# Designing a minibinder against an Escherichia coli S6 family peptidase

The target is an S6 family peptidase from Escherichia coli.

Target sequence: AHLNWTYDKTSGTGTLSQGSKNWTMHGQKDNDFNAGKNLVFSGQNGAIVLKDSVTQGAGYLEFKDSYTVSAESGKTWTGAGMITDKGTNVTWKVNGVAGDNLHKLGEGTLTINGTGVNPGGLKTGDGTVVLNQQADTAGNVEAFSSVNLASGRTTVVLGDARQVNRDNVSWSYRGG

Starting binder sequence: MSREVTFNEALNALAEKSGKVVIKPMDDGTVELVYELKGQFKSVFIDKDEQDKIDLNELLKVN

Predicted structure:
Amino acid sequence: AHLNWTYDKTSGTGTLSQGSKNWTMHGQKDNDFNAGKNLVFSGQNGAIVLKDSVTQGAGYLEFKDSYTVSAESGKTWTGAGMITDKGTNVTWKVNGVAGDNLHKLGEGTLTINGTGVNPGGLKTGDGTVVLNQQADTAGNVEAFSSVNLASGRTTVVLGDARQVNRDNVSWSYRGG
Amino acid sequence: MSREVTFNEALNALAEKSGKVVIKPMDDGTVELVYELKGQFKSVFIDKDEQDKIDLNELLKVN
């Protein structure tokens, strides 16, 4: 079992990168979140910037408060997925990686608000995902290359046109 | 001559006309679409086996 590491949020704003020392567990600080750690964002609303691409492996992100997550140009996140707790609104401006799916759980709302064409997919099993990707300077836009509705408990909202341009939306049903 | 479109073509057309489209999966594989046209909210159900031949004119119809 992975231990949960809590984001150190004394300022409410931070950097999600190797070496940032923004994470604590029982008073110990750690700066290596690529080792499959589960990262918990709580205590107050905040904003996070990915300064480096992050490969979190089997680790997930959990938001207990509302956050905006953005990235420096070209930086990406991959990992086991994210959980947005009930009542939270997370704004996600980070494009994915081709061949990878952003796995969304939790009753809260995830708003996709990045720029341009996101080569990654979405697999959502709970709560609401609002697709509101913004066009790049060339006018290109796509929120996800694919969308998988993995349960009857999830809702997807198209907040603008051209958010999903391929015939890759898949349905799911309560199979058991 | 056919007005049949794919699911994503329908979603994009609805999003352009309505500005917002809510998509809710159901237990039997049906997907509910909720959107507003000319001040009227519509709720339309798309069965799993109709996903690649959607009648767009029916979705855009205002009663």

Every structure and binding effect described here is a computed prediction, not a measurement.

## I23F and Q51V

With I23F and Q51V installed, the binder is predicted to be far inferior to the parent sequence, meaning the best design so far, which here is the starting binder.

Binder I23, in the first strand, makes a backbone hydrogen bond with target V156 and rests its side chain against V156 and L158. Phenylalanine keeps all this and also reaches L149 and V169. In a binder loop, V51 lies against target W171 as the glutamine did. Binder N8 and L11 pick up V169, while binder V21 loses its side-chain contact with L158.

The rigid ring may crowd the paired strands, but this candidate cannot separate the two swaps. Either way, touching more of the target does not guarantee a better design.

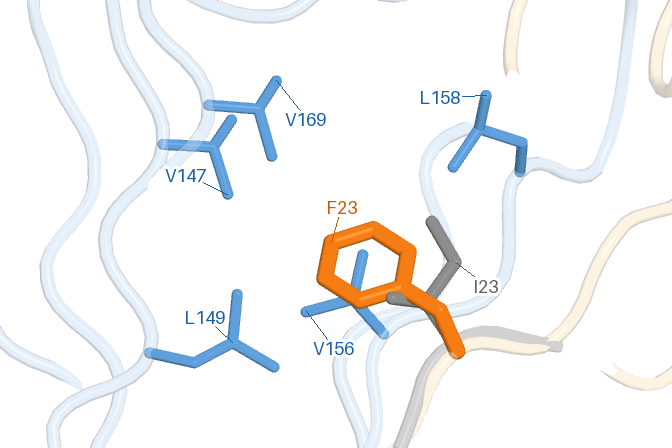
I23F beside target V147, L149, V156, L158 and V169, with the old side chain in gray, the new one in orange and target residues in blue. Here and below, any dashes link polar atoms that lie close in one sampled model; the text goes by what most predictions agree on, which may be fewer bonds.

## L11F

Grafting L11F onto the parent sequence greatly loosens its predicted grip on the target.

L11 sits in the binder's first helix and leans on target L158. With phenylalanine there, the binder cannot be placed reliably, so there are no new contacts to read. Both residues are hydrophobic, which suggests a problem of shape: a broad, flat ring may not fit where leucine does.

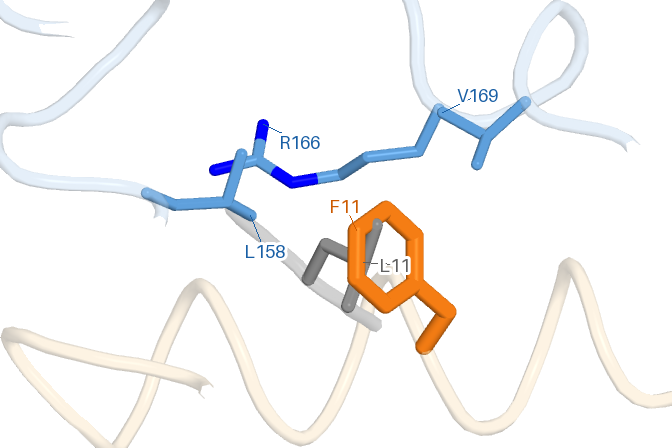
L11F with target L158, R166 and V169.

## N8K and P25E

Binding-wise, the N8K and P25E candidate is predicted to be severely impaired.

In the parent sequence, N8 in the first helix hydrogen-bonds to the backbone of target V164 and R166 and lies against R166 and D167. Binder P25, in the first strand, touches target L149 and T154. The candidate has no dependable bound arrangement. Lysine may be too long for the close approach to the target loop, and glutamate brings a charge next to nonpolar L149. Either swap could be responsible.

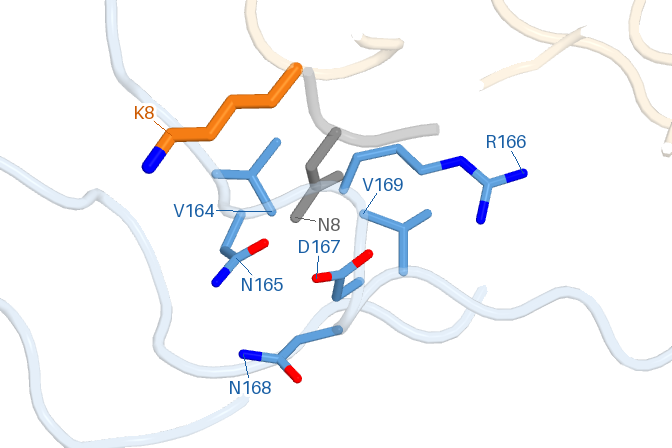
N8K with the target stretch from V164 to V169.

## I23V and Q51M

With I23V and Q51M installed, the binder is expected to be roughly equivalent to the parent sequence.

V23 keeps the backbone hydrogen bond and side-chain contact with target V156 but no longer reaches L158, and binder V21 also loses its side-chain contact there. M51 has no lasting contact with the target, whereas glutamine met W171. Binder N8 gains a hydrogen bond to the backbone of target N165. The lost contacts appear either to matter little or to be offset, and the parent sequence stays.

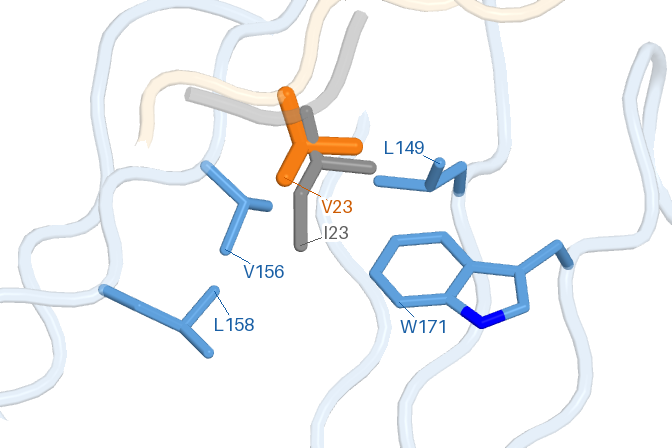
I23V with target L149, V156, L158 and W171.

## F7M and V21I

Adding F7M and V21I sharply weakens the binder's modelled hold on the target.

M7, in the first helix, still touches target W171 as phenylalanine did. I21, in the first strand, keeps valine's backbone hydrogen bond and side-chain contact with L158. Binder A15 loses L158, while binder N8 gains V169 and binder K48 gains Y173.

These modest shifts do not explain so large a drop. Flexible methionine may be a poorer partner for tryptophan than an aromatic ring, or isoleucine may crowd the neighboring helix.

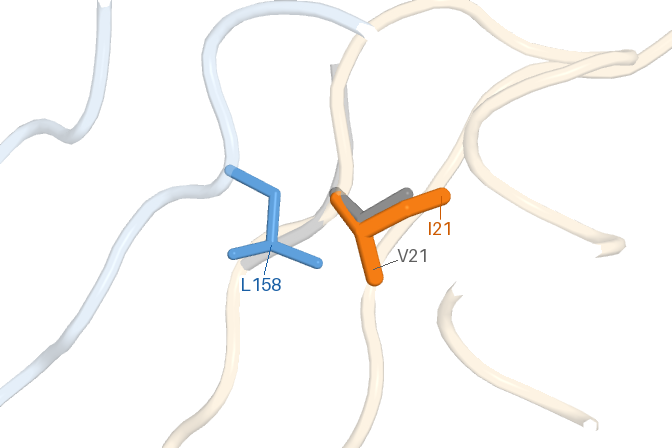
V21I with target L158.

## N8T and D28E

For the N8T and D28E candidate, predicted binding is improved.

T8 keeps the hydrogen bond to the backbone of target R166. It gives up asparagine's bond to V164 and its contact with D167, but settles against V164 and R166. Threonine offers a hydroxyl and a methyl group on a short side chain, which plausibly suits this loop better than long lysine.

In a binder loop, D28 only grazed target Y173, and E28 grazes Y173 and R174. Binder K48 gains a hydrogen bond to the backbone of W171, binder P25 gains G152, and binder V21 loses its side-chain contact with L158. Position 8 is the more involved in the interface, but neither swap is tested alone. Both are carried forward into the new parent sequence.

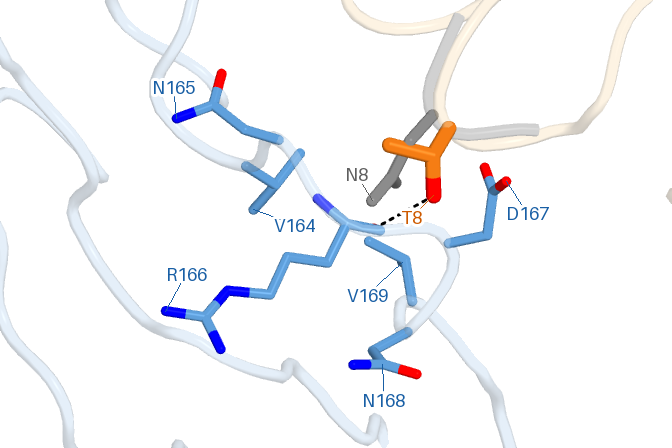
N8T with the target stretch from V164 to V169.

## I23A

With I23A installed, the binder is predicted to perform about as well as the parent sequence.

Alanine loses isoleucine's side-chain contacts with target V156 and L158, yet the backbone hydrogen bond to V156 survives. Binder T8 gains contact with V169 and a hydrogen bond to its backbone, binder D27 bonds to Y173, and binder P25 loses G152.

Together with the valine candidate, this suggests that position 23 contributes mainly through its backbone and tolerates a smaller side chain. I23 is retained.

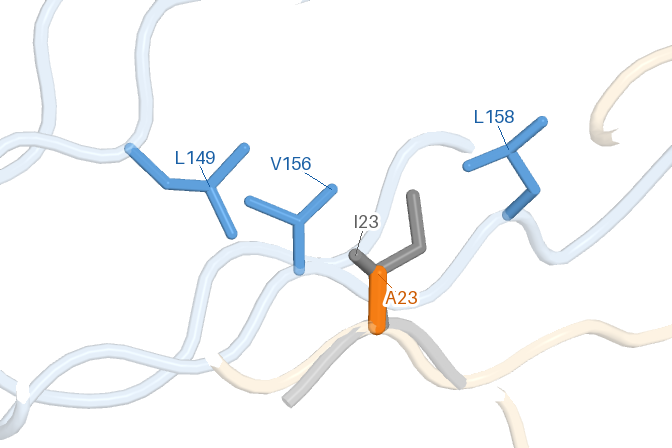
I23A with target L149, V156 and L158.

## L11P and A15G

Grafting L11P and A15G onto the parent sequence is predicted to loosen its grip drastically.

Both positions lie in the first helix, where L11 now touches target V169 and A15 touches target A161. The candidate yields no trustworthy complex. Proline lacks the amide hydrogen needed for helical hydrogen bonding, and glycine makes the backbone more flexible. A disrupted helix is a reasonable inference, although the blame cannot be divided.

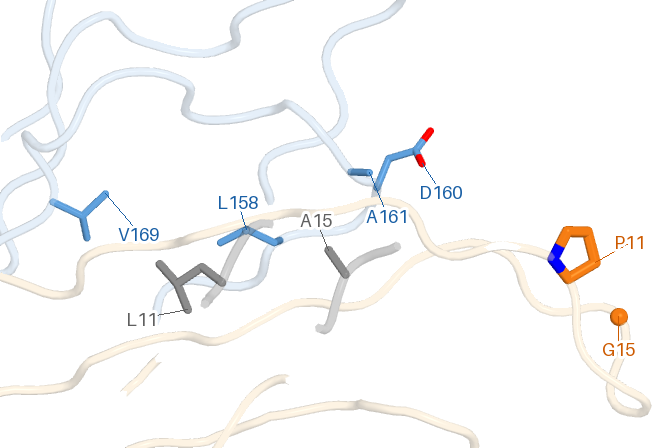
A15G and L11P laid onto the parent sequence's pose, with target L158, D160, A161 and V169.

## P25I and E28K

Binding-wise, the P25I and E28K candidate is computed to be essentially unchanged.

Binder P25 touches target L149, G152, T154 and Y173. Isoleucine keeps L149 and trades the others for S151 and W171. K28 brushes Y173 and no longer reaches R174. Binder V21 regains L158 and binder K24 meets T155, but binder K48 loses both its hydrogen bond and its side-chain contact with W171.

Gains and losses may cancel. Position 25 seems to accept another nonpolar residue, and reversing the charge at 28 has no evident cost in this pairing. Neither swap is kept.

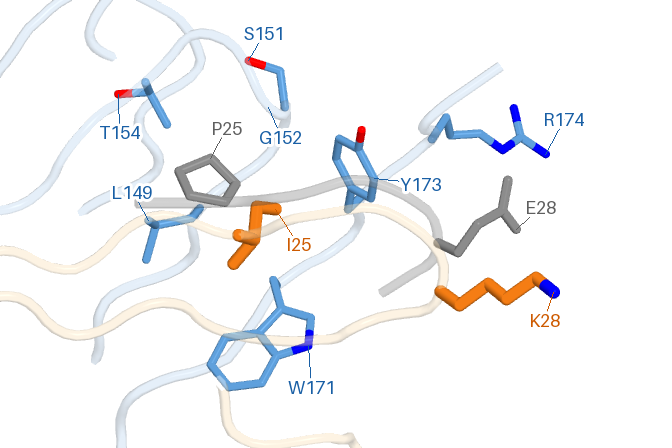
P25I and E28K with target L149, S151, G152, T154, W171, Y173 and R174.

## N12H and I46A

With N12H and I46A installed, the model predicts a far inferior binder.

N12, in the first helix, hydrogen-bonds to the backbone of target R162 and V164. Histidine loses these bonds and instead contacts and bonds to N165. Binder A15 and E16 both lose A161, although binder V21 regains L158. Position 46, in the third strand, only skims target W171 with either side chain.

Asparagine's amide can both donate and accept hydrogen bonds, and a bulkier ring may fail to match its geometry, displacing the helix. However, I46A could also weaken the binder's own core.

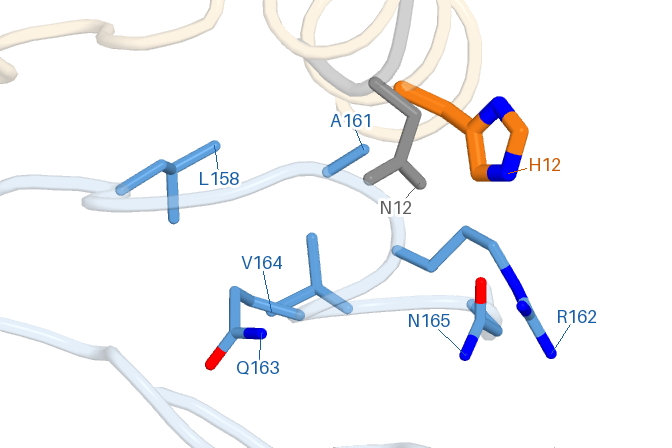
N12H with target L158 and the stretch from A161 to N165.

## E9D and E16Y

Introducing E9D and E16Y leaves the binder's predicted grip about where it was.

Both positions are in the first helix. Position 9 has no persistent target contact as glutamate or aspartate. E16 lies against target A161, which tyrosine meets only faintly. The aromatic ring apparently finds little to engage at this edge of the interface, and the parent sequence stands.

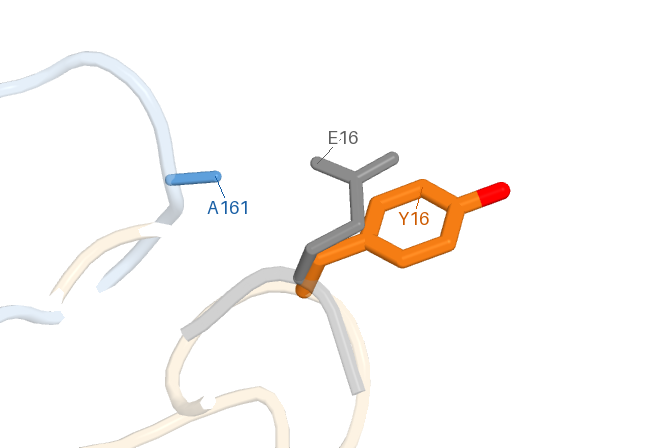
E16Y with target A161.

## Q51V

The Q51V candidate is improved in its predicted binding.

This binder loop position touches target W171 before and after the swap, so the gain is not explained by a new partner. A compact, nonpolar valine may sit against the indole ring better than polar glutamine or the long methionine that lost contact earlier.

Because the swap is made alone, it earns the credit and joins the parent sequence. It also points to I23F as the likelier problem in the first candidate, although the background has since changed.

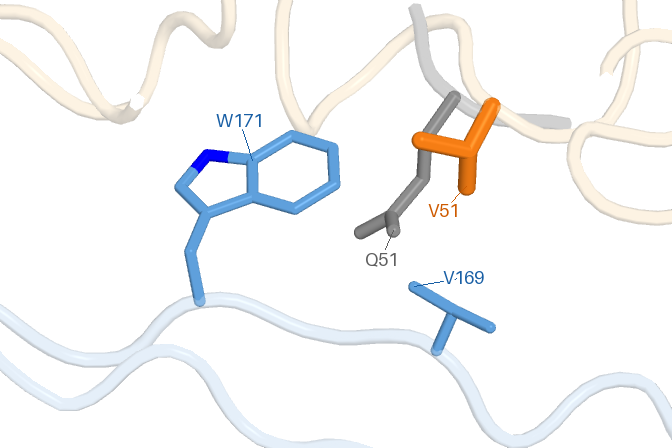
Q51V with target V169 and W171.

## K48N

With K48N installed, the binder is expected to be about equivalent to the parent sequence.

K48, in a binder loop, lies against target W171 and hydrogen-bonds to its backbone. Asparagine keeps the contact but loses the bond, and binder P25 loses target S151. The bond seems dispensable, perhaps because water competes well for a lysine near the surface. K48 stays.

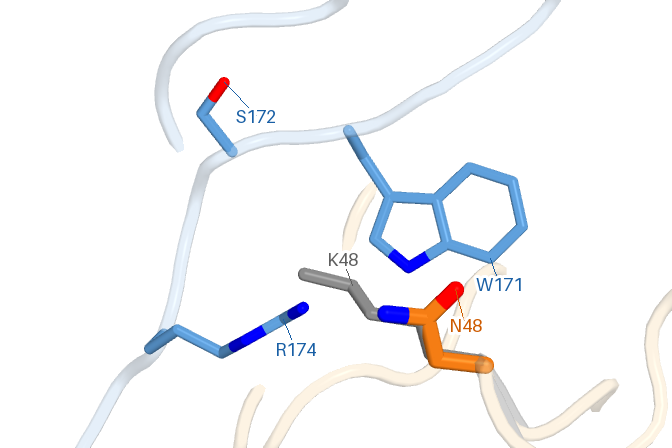
K48N with target W171, S172 and R174.

## A15G and E16Y

Grafting A15G and E16Y onto the parent sequence greatly weakens its computed hold on the target.

In the first helix, A15 rests on target A161, and E16 now only brushes it. The candidate has no reliable placement on the target. E16Y was tolerated earlier alongside E9D, while both candidates containing A15G fare very badly. Glycine is therefore the main suspect, though never tested alone: it removes the methyl group facing A161 and favors a helix much less than alanine does.

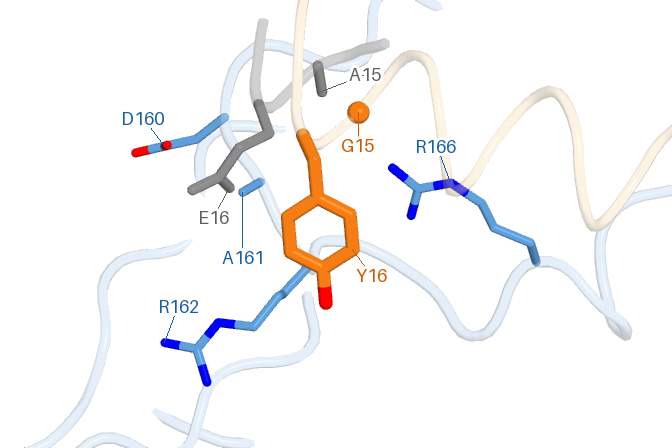
A15G and E16Y with target D160, A161, R162 and R166.

## M26I and V31A

Binding-wise, the M26I and V31A candidate is predicted to be improved.

Position 26, in the binder's first strand, has only marginal contact with target Y173 as methionine or isoleucine. Position 31, in the second strand, touches target W171 as valine or alanine. The changes appear nearby: binder D27 and E28 gain backbone hydrogen bonds to W171, while binder G29 loses its own. Binder P25 gains W171 and loses T154.

A smaller residue at 31 may let the loop settle around the tryptophan, and beta-branched isoleucine may steady the strand. Their contributions cannot be separated, and both enter the parent sequence.

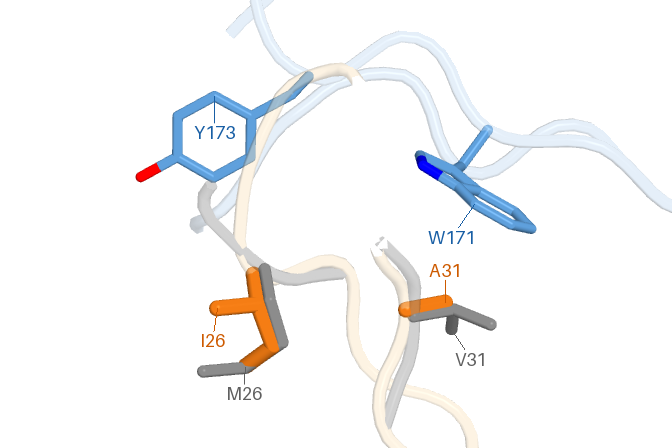
V31A and M26I with target W171 and Y173.

## E28D

With E28D installed, the binder is modelled as roughly the equal of the parent sequence.

Binder E28 makes a backbone hydrogen bond to target W171 and lies against Y173. Aspartate stays against Y173 but bonds to that residue's backbone in place of W171. The loop appears to accommodate either acid, and E28 is retained.

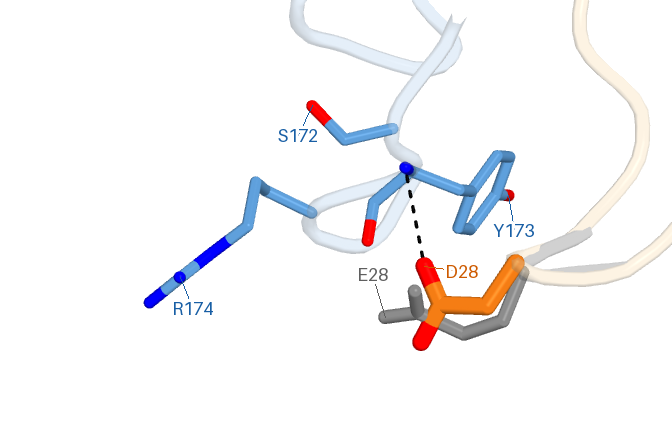
E28D with target S172, Y173 and R174.

## The final design

The best design carries N8T, M26I, D28E, V31A and Q51V. It is predicted to bind far better than the starting binder, and its interface is modelled with confidence.

Final binder sequence: MSREVTFTEALNALAEKSGKVVIKPIDEGTAELVYELKGQFKSVFIDKDEVDKIDLNELLKVN

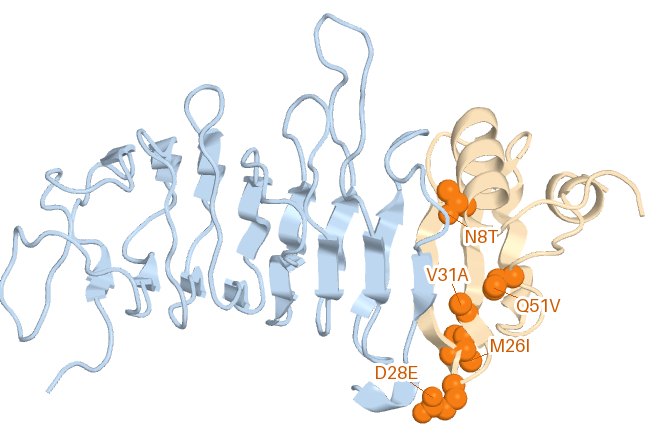
The final complex, with the target in pale blue, the binder in pale orange and the side chains that differ from the start as orange spheres.

## What this target wants from a binder

The predictions favor a strand that pairs with the target, with binder V21 and I23 making backbone hydrogen bonds to L158 and V156, and binder K20 and V22 lying against V157. Position 23 tolerates isoleucine, valine or alanine, and nearby position 25 accepts proline or isoleucine against target L149.

They also favor an intact helix along target A161 to V169. The preferred design has a short, polar threonine at 8 and asparagine at 12, both bonding to the target's backbone, with leucine at 11 against V169 and alanine at 15 against A161.

Around target W171, the predictions favor phenylalanine at binder position 7, compact nonpolar residues at 31 and 51, and backbone hydrogen bonds from 27 and 28. Valine at 51 is the only improvement traced to a single swap. Side chains at 9, 16, 28 and 48 appear more forgiving.

The clearest thing to avoid is phenylalanine at 11, followed by phenylalanine at 23 and glycine at 15. L11P, N8K, P25E, F7M, V21I, N12H and I46A also warrant caution, though each appears only in a pair with much weaker predicted binding. Overall, the predictions favor close fit and preserved backbone hydrogen bonding over added bulk.